# A minibinder against a Bradyrhizobium DUF6429 family protein

Target sequence: MATDNKKIDDAVLALLHLTLHDQSHASAGFAPEVLRRLHESGMIEDPEDADSIELTPDGLQRSKTLFSAMFTAPATDAPASGPAKYPAVSVDLADLGGEMWPILRRVSYAMSDADVDDAEIERYKDEVRESSDPVAVSRRWVNVQG

Starting binder, 70 residues: SDKKRMKLYLQILVKLYKQGASKKGLELAFEVFLANLGSENKEKLRKIFEEFMKKDPEDPEKFIEFRLNQ

Folding the sequences together gives this model.
């Protein structure tokens, strides 16, 4: 309950960062109780009757940090649009409809054809099997066309 | 209004999707939005966004307006 509130409050603050305009103003439309708590913690100006939400200097800094932590690609400075781990390995996955097993097979064959180490290929397979988004995992490993 | 709120949420989801947000990130955003919606609008939000991801329309704003006005 209280732990869920902190998670929700941090997520809303992060999403305010995404909606920023005019340097420090964000879209209104989140739950009033969340906005009130963000105001009480010094992250935003008084949200009551506001057409837009104004972030404080502390709010701006924290919202940016939280957005990066919660909503951007994991830990590398190379998100999904950056170079893959094996960028010379290219595959087209468009005809596979996001289906895990066909994607796993096609990518692992392409990695093997490029002489990628077997241990790395098995690590890729493990990541894909545990993922709910096989295409996104594949983009971190190889150059996915299409 | 509920329609204005739904429009905002869809715009955010589309922006996150185009920036490459993970599935866990998109579900976190859904959790935030669904807390502020009734059950009917929860289902509608998810359905419209899933349809957007399938169709990948050229004009996301036009797609959002069209689906919300049905």
């Amino acid at each position: 309950m209280a732990t869920d509130n902190k998670k929700i409050d941090d997520a809303v603050l992060a999403l305010l960062h995404l909606t920023l305009h005019d340097q420090s103003h964000a879209s209104a439309g989140f739950a009033p109780e969340v906005l009130r708590r963000l105001h009480e913690s010094g992250m935003i100006e008084d949200p009551e009757d506001a057409d837009s939400i104004e972030l404080t200097p502390d709010g701006l800094q924290r919202s940016k940090t939280l957005f990066s932590a919660m909503f951007t690609a994991p830990a590398t400075d190379a998100p999904a649009s950056g170079p893959a781990k094996y960028p010379a390995v290219s595959v087209d996955l468009a005809d596979l409809g996001g289906e895990m097993w066909p994607i796993l097979r096609r990518v692992s064959y392409a990695m093997s054809d490029a002489d990628v180490d077997d241990a790395e290929i098995e690590r890729y397979k493990d990541e894909v099997r545990e993922s709910s988004d096989p295409v996104a995992v594949s983009r971190r490993w190889v150059n996915v066309q299409g | 209004s509920d329609k204005k709120r739904m429009k905002l949420y869809l715009q955010i989801l589309v922006k996150l999707y185009k920036q490459g947000a993970s599935k866990k990130g998109l579900e976190l955003a859904f959790e935030v939005f669904l807390a502020n919606l009734g059950s009917e609008n929860k289902e509608k939000l998810r359905k419209i966004f899933e349809e957007f991801m399938k169709k990948d329309p050229e004009d996301p704003e036009k797609f959002i307006e069209f689906r919300l006005n049905q």

The site on this DUF6429 family protein combines a largely hydrophobic helical surface, including I8, A11, L15, L18, F67, M70 and F71, with a loop running from S27 to A31. The binder meets it with two helices. Helix 1 reaches the loop and the area around target L18, while helix 2 spans the surface from target K7 to F30.

All structures and binding effects described here are computed, and none has been measured. Each candidate is compared with the parent sequence, the best design up to that point.

## The flanks of the hydrophobic surface

The first swap is L28M in binder helix 2, where leucine rests against target K7, A11, M70 and F71. Predicted affinity is lower. Methionine keeps the other partners but loses M70, and binder E31 comes away from target I8. A branched leucine probably fills this space better than a flexible, unbranched chain. The parent keeps L28.

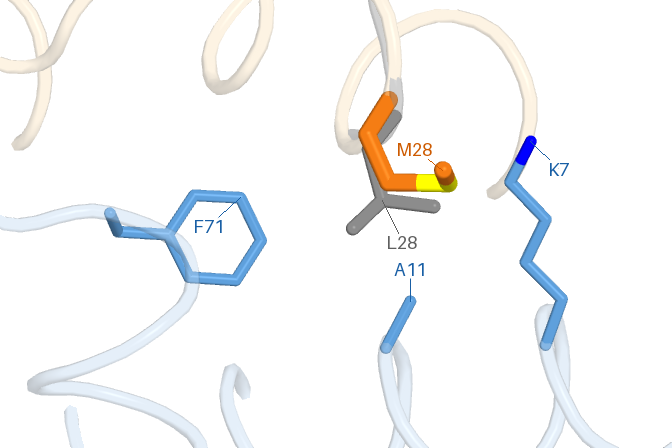
L28M beside target K7, A11 and F71, with the old side chain in gray, the new one in orange and target residues in blue. The close-ups each come from a single predicted structure, whose polar contacts are dashed; some don't hold up in repeat predictions, and the text doesn't count them.

Q19R changes a helix 1 glutamine that only grazes target L18 and F67. This candidate is a better predicted binder and becomes the parent sequence. Arginine lies against target L18, binder L16 gains target L15, and the backbone of binder A21 hydrogen-bonds to target R129. Arginine's long stem may cover the hydrophobic edge while its charge stays in water.

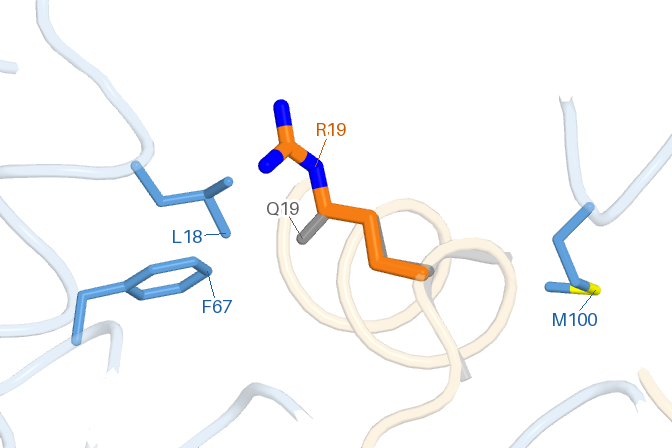
Q19R with target L18, F67 and M100.

## The target loop and its surroundings

L8I and L26V come together. Binder L8, in helix 1, sits against target S27, and L26, in helix 2, brushes target R129. The pair ranks worse and is dropped. Isoleucine only skims target S27 and A28, valine has no lasting partner, and hydrogen bonds from binder A21 to target R129 and binder D56 to target Y109 disappear. Both new residues branch close to the backbone, which may suit these helices less well.

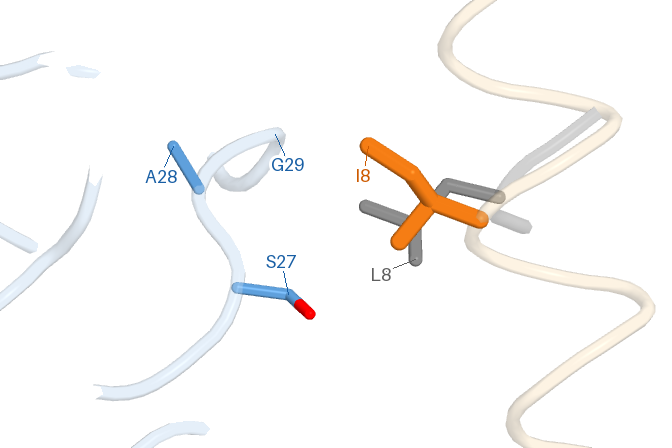
L8I with target S27, A28 and G29.

E31S and F33G shorten two helix 2 residues. E31 forms a salt bridge with target K7 and touches I8, while F33 lies against target L15 and F30. By the model, the candidate is less likely to bind. Neither replacement holds onto the target, and the binder settles differently. Losing the charge pair, losing the aromatic ring and putting flexible glycine in a helix could each contribute.

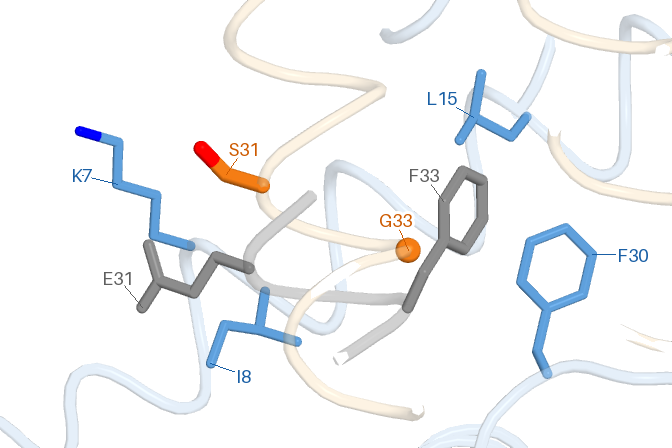
E31S and F33G with target K7, I8, L15 and F30.

L8N, on its own, replaces the binder leucine next to target S27. Predicted affinity falls. Like isoleucine, asparagine makes only glancing contact with target S27 and A28, and the same hydrogen bonds to R129 and Y109 are lost. Leucine's shape and nonpolar tip seem to fit here, even beside a polar serine.

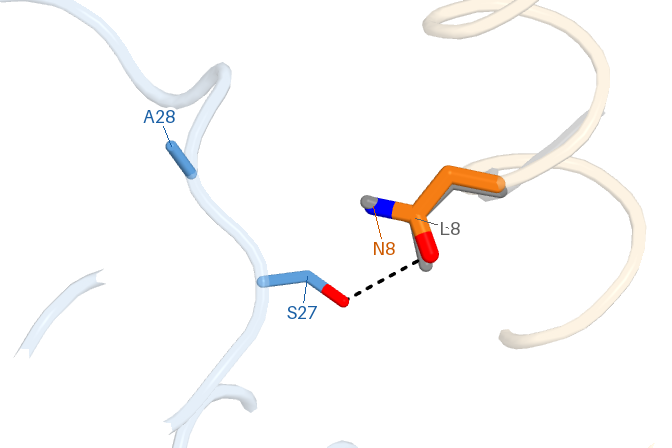
L8N with target S27 and A28.

The next candidate combines L8R and R19L, changing the binder residues that meet target S27 and L18, respectively. It is a poorer predicted binder, so the parent stands. R8 hydrogen-bonds to target S27, but L19 merely brushes target L18, F67 and S132. The new bond may not repay the lost packing, though the two effects cannot be separated.

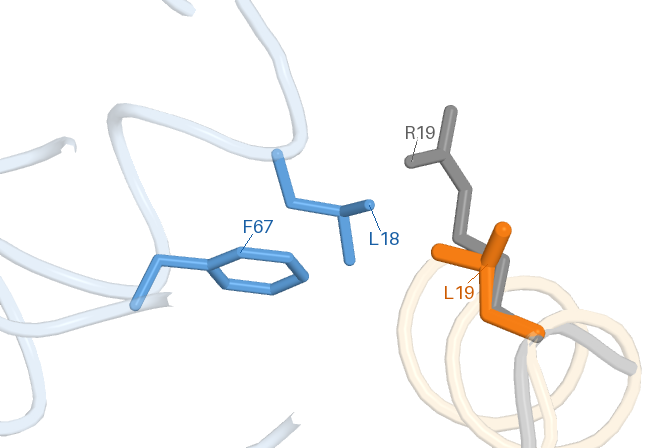
R19L with target L18 and F67.

Y9L removes the helix 1 tyrosine that touches target G29 and hydrogen-bonds to its backbone. It comes with P57D, at a binder loop position that grazes target R105. The candidate ranks far worse. L9 loses hold of the target, D57 only skims target W101, R105 and Y109, and the binder changes position. Leucine cannot replace the tyrosine's hydrogen bond, a plausible cause, although removing proline may also loosen the loop.

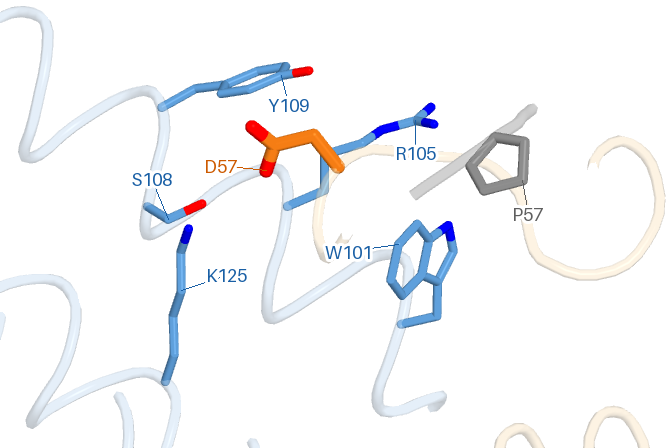
P57D with target W101, R105, S108, Y109 and K125.

## Binder loops and the central contacts

G20F alters the loop after binder helix 1, where glycine lightly touches target M100 and R129. Predicted affinity is much lower. Phenylalanine just reaches target A73, the binder moves, and binder L16, Y17 and K18 lose contacts with target L15, R129 and W101, respectively. The turn may need glycine's backbone freedom or lack room for a ring.

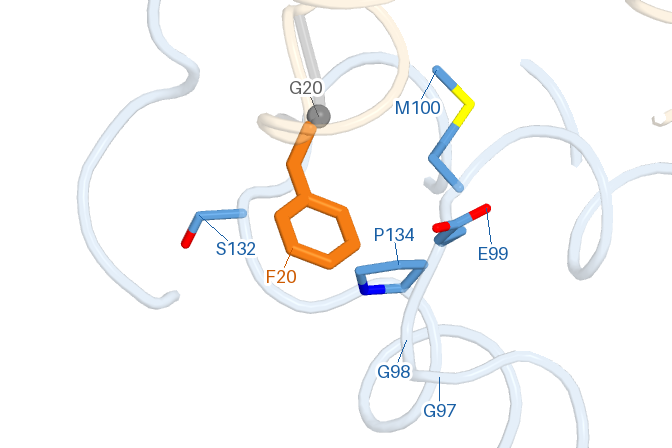
G20F with target G97, G98, E99, M100, S132 and P134.

K15F and A21W introduce aromatic rings into the binder. K15, in helix 1, lies against target L18, and A21, in the loop, bonds to target R129 through its backbone. This candidate is far less likely to bind, by the model, which cannot place it reliably on the target. Crowding is possible, but there are no dependable contacts to explain the result.

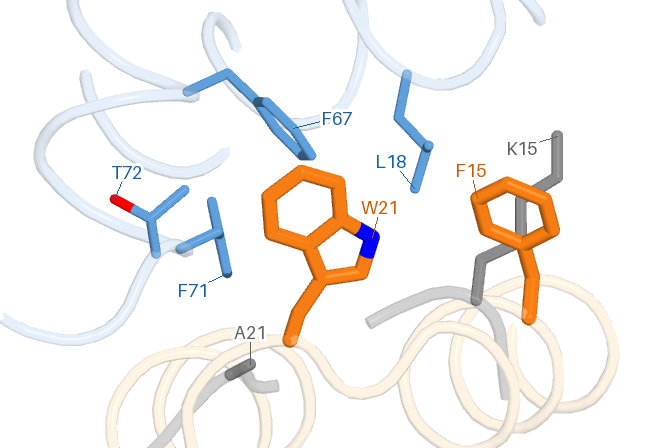
A21W and K15F with target L18, F67, F71 and T72.

L16A and L28F shrink one binder leucine and enlarge another. L16 touches target L15, L18, F67 and F71, while L28 touches target K7, A11, M70 and F71. The result is a much poorer predicted binder. Alanine retains only F67. Phenylalanine keeps the partners of L28, but nearby binder E31 loses target K7 and I8. A cavity at position 16 and crowding at position 28 are both plausible.

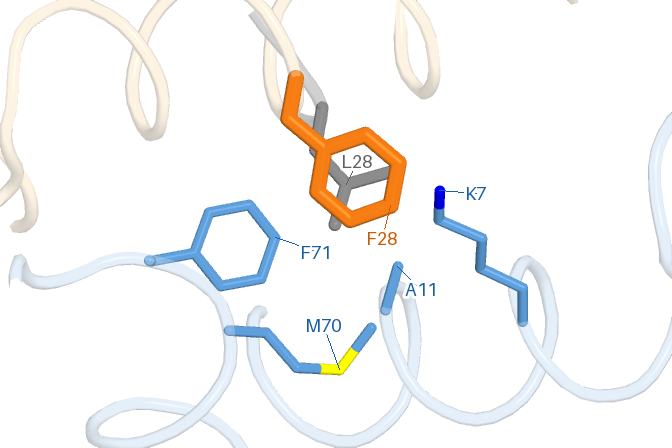
L28F with target K7, A11, M70 and F71.

E58I replaces a binder loop glutamate in slight contact with target R105. It ranks worse and is set aside. Isoleucine finds no stable partner, and contacts elsewhere rearrange, with gains at the target's G29 to A31 stretch and losses at R129 and K7. Exposing a hydrophobic residue or losing a weak attraction to R105 might matter, but the contacts give no clear cause.

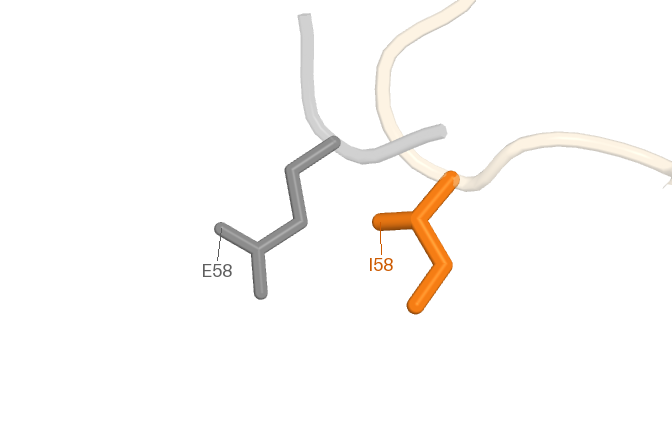
E58I, with no target residue close enough to be drawn.

## Helix 2 near target I8, helix 1 near G29 and L18

A35L in binder helix 2 is paired with K44R in helix 3. Neither original residue has a regular partner on the target. Predicted affinity is higher, and both swaps enter the parent sequence. L35 reaches target I8, while R44 stays off the interface. The added hydrophobic contact is the likelier reason, though it is not isolated. The gain comes despite losing the salt bridge from binder E31 to target K7 and the contacts of binder Y17 and A21 with target R129.

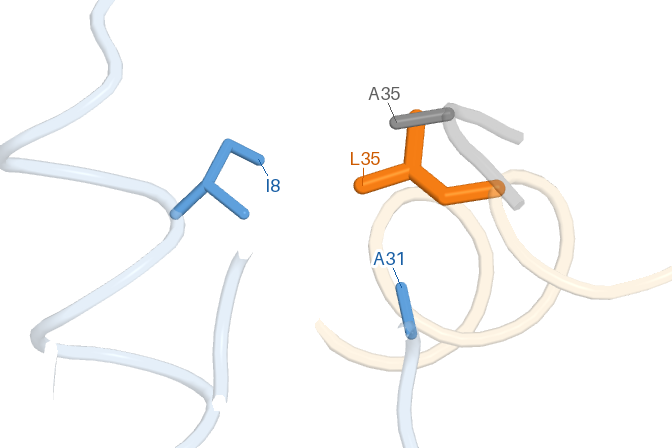
A35L with target I8 and A31.

L28M returns alongside V32L in helix 2. In this parent, L28 meets target K7, A11 and F71, and V32 meets target V12 and F30. The candidate is less likely to bind, by the model. M28 keeps only F71, while L32 gives up F30 and spreads over target I8, A11, V12 and L15. Since L28M alone also lowers predicted affinity, V32L need not be the cause.

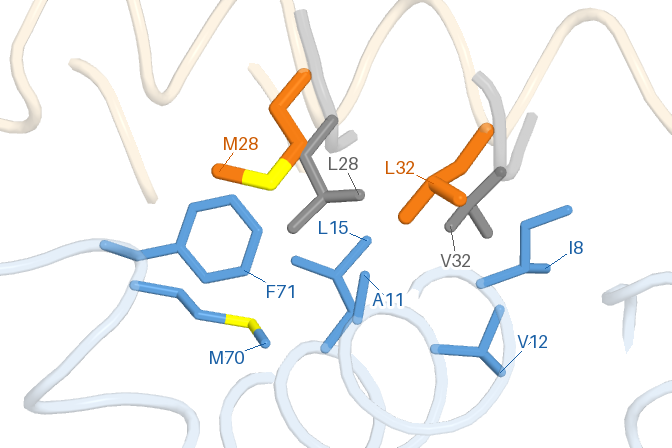
V32L and L28M with target I8, A11, V12, L15, M70 and F71.

Y9E and R19K change the binder tyrosine bonded to the backbone of target G29 and the arginine lying against target L18. Predicted affinity drops sharply. E9 hardly reaches G29, whereas K19 contacts target L18 and F67. Binder F33 also loses target L15 and F30. Because lysine preserves the charge and contact at position 19, suspicion falls mainly on the missing tyrosine.

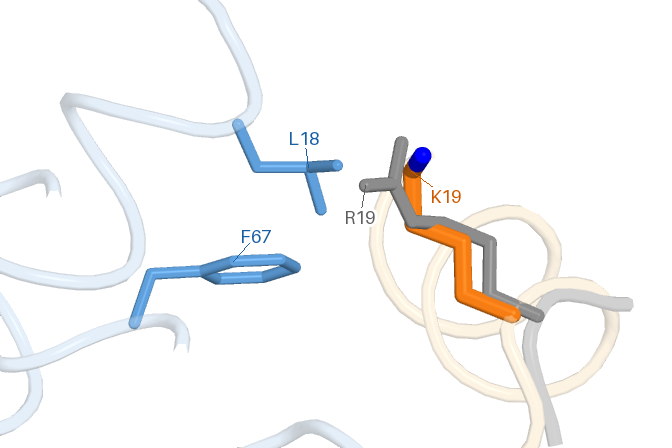
R19K with target L18 and F67.

L35A reverses the swap beside target I8, and E43K changes a helix 3 residue that sits clear of the target. The combination ranks worse, so L35 stays. Neither new residue engages the target, and the binder repositions, regaining the salt bridge from its E31 to target K7. This supports a useful role for L35, although the charge reversal at position 43 could contribute.

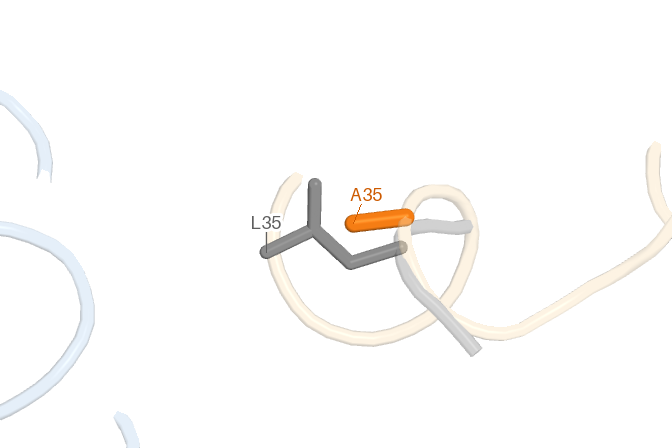
L35A, with no target residue near enough to be shown.

## The ends of the binder helices

Y9N and K18Y both fall in helix 1. Y9 bonds to the backbone of target G29, and K18 grazes target E99. This is a poorer predicted binder than the parent. N9 has no lasting contact, while Y18 hydrogen-bonds to target R105 and rests against R105 and Y109. Asparagine is probably too short to stand in for tyrosine, and the new contacts may only partly compensate.

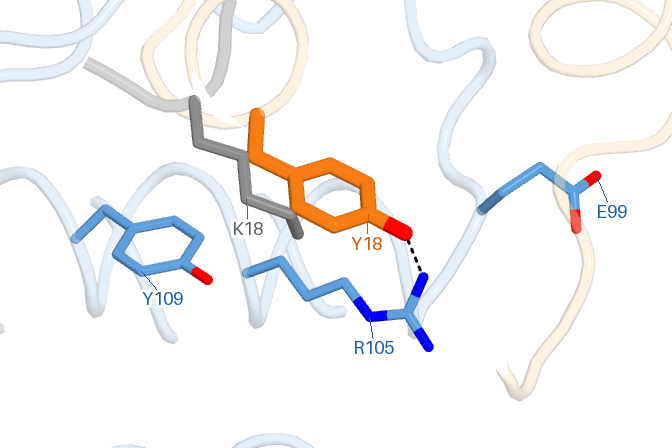
K18Y with target E99, R105 and Y109.

K24S and G25Q sit at the start of binder helix 2. K24 has no consistent target partner, and G25 just brushes target M70 and F71. The candidate ranks better, and both swaps are kept. S24 stays uninvolved, but Q25 lies against target M70 and F71 and hydrogen-bonds to the backbone of M70 and T72. Binder E31 regains its salt bridge with target K7, while R19 leaves target L18. Glutamine likely helps by filling space and satisfying exposed backbone groups, though its effect is not separated from that of K24S.

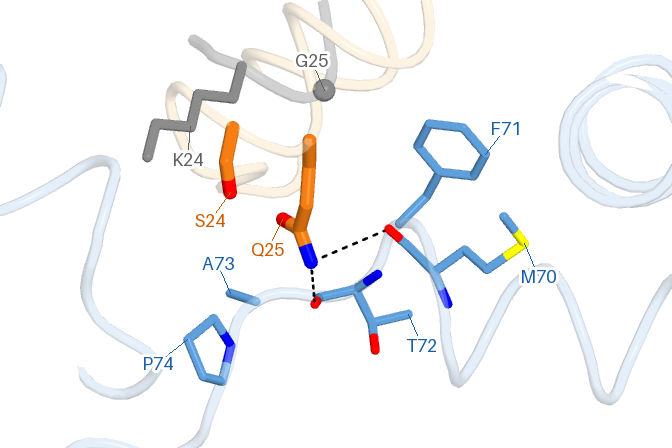
G25Q and K24S with target M70, F71, T72, A73 and P74.

## The resulting interface

The best design overall carries Q19R, K24S, G25Q, A35L and K44R. It is a far better predicted binder than the start, and its interface is modelled with confidence.

Final sequence: SDKKRMKLYLQILVKLYKRGASKSQLELAFEVFLLNLGSENKERLRKIFEEFMKKDPEDPEKFIEFRLNQ

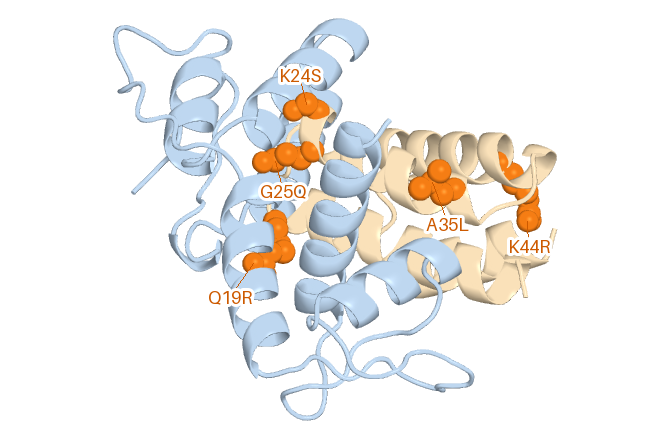
The whole final complex, with the target in pale blue, the binder in pale orange and side chains that differ from the start as orange spheres.

The predictions favor a hydrophobic center built from binder I12, L16, L28, V32 and F33, covering target A11, V12, L15, L18, F30, F67 and F71. Leucine is preferred to methionine at binder position 28, and leucines at positions 8 and 35 extend the surface to target S27 and I8.

Around that center, the model favors side chains long enough to reach their partners. Binder Y9 bonds to the backbone of target G29, as does N36, and Q25 bonds to the backbone of target M70 and T72. Binder K15 and R19 lay their stems against target L18 and F67, respectively. Binder E31 pairs with target K7, although one gain in predicted affinity comes without that bridge.

The predictions argue against a bulky ring in place of binder G20 and a hydrophobic residue in place of E58. They also disfavor replacing Y9 or shrinking L16 or F33, though those swaps appear only in pairs. A new contact at the rim is not enough by itself to raise predicted affinity when an established one is given up.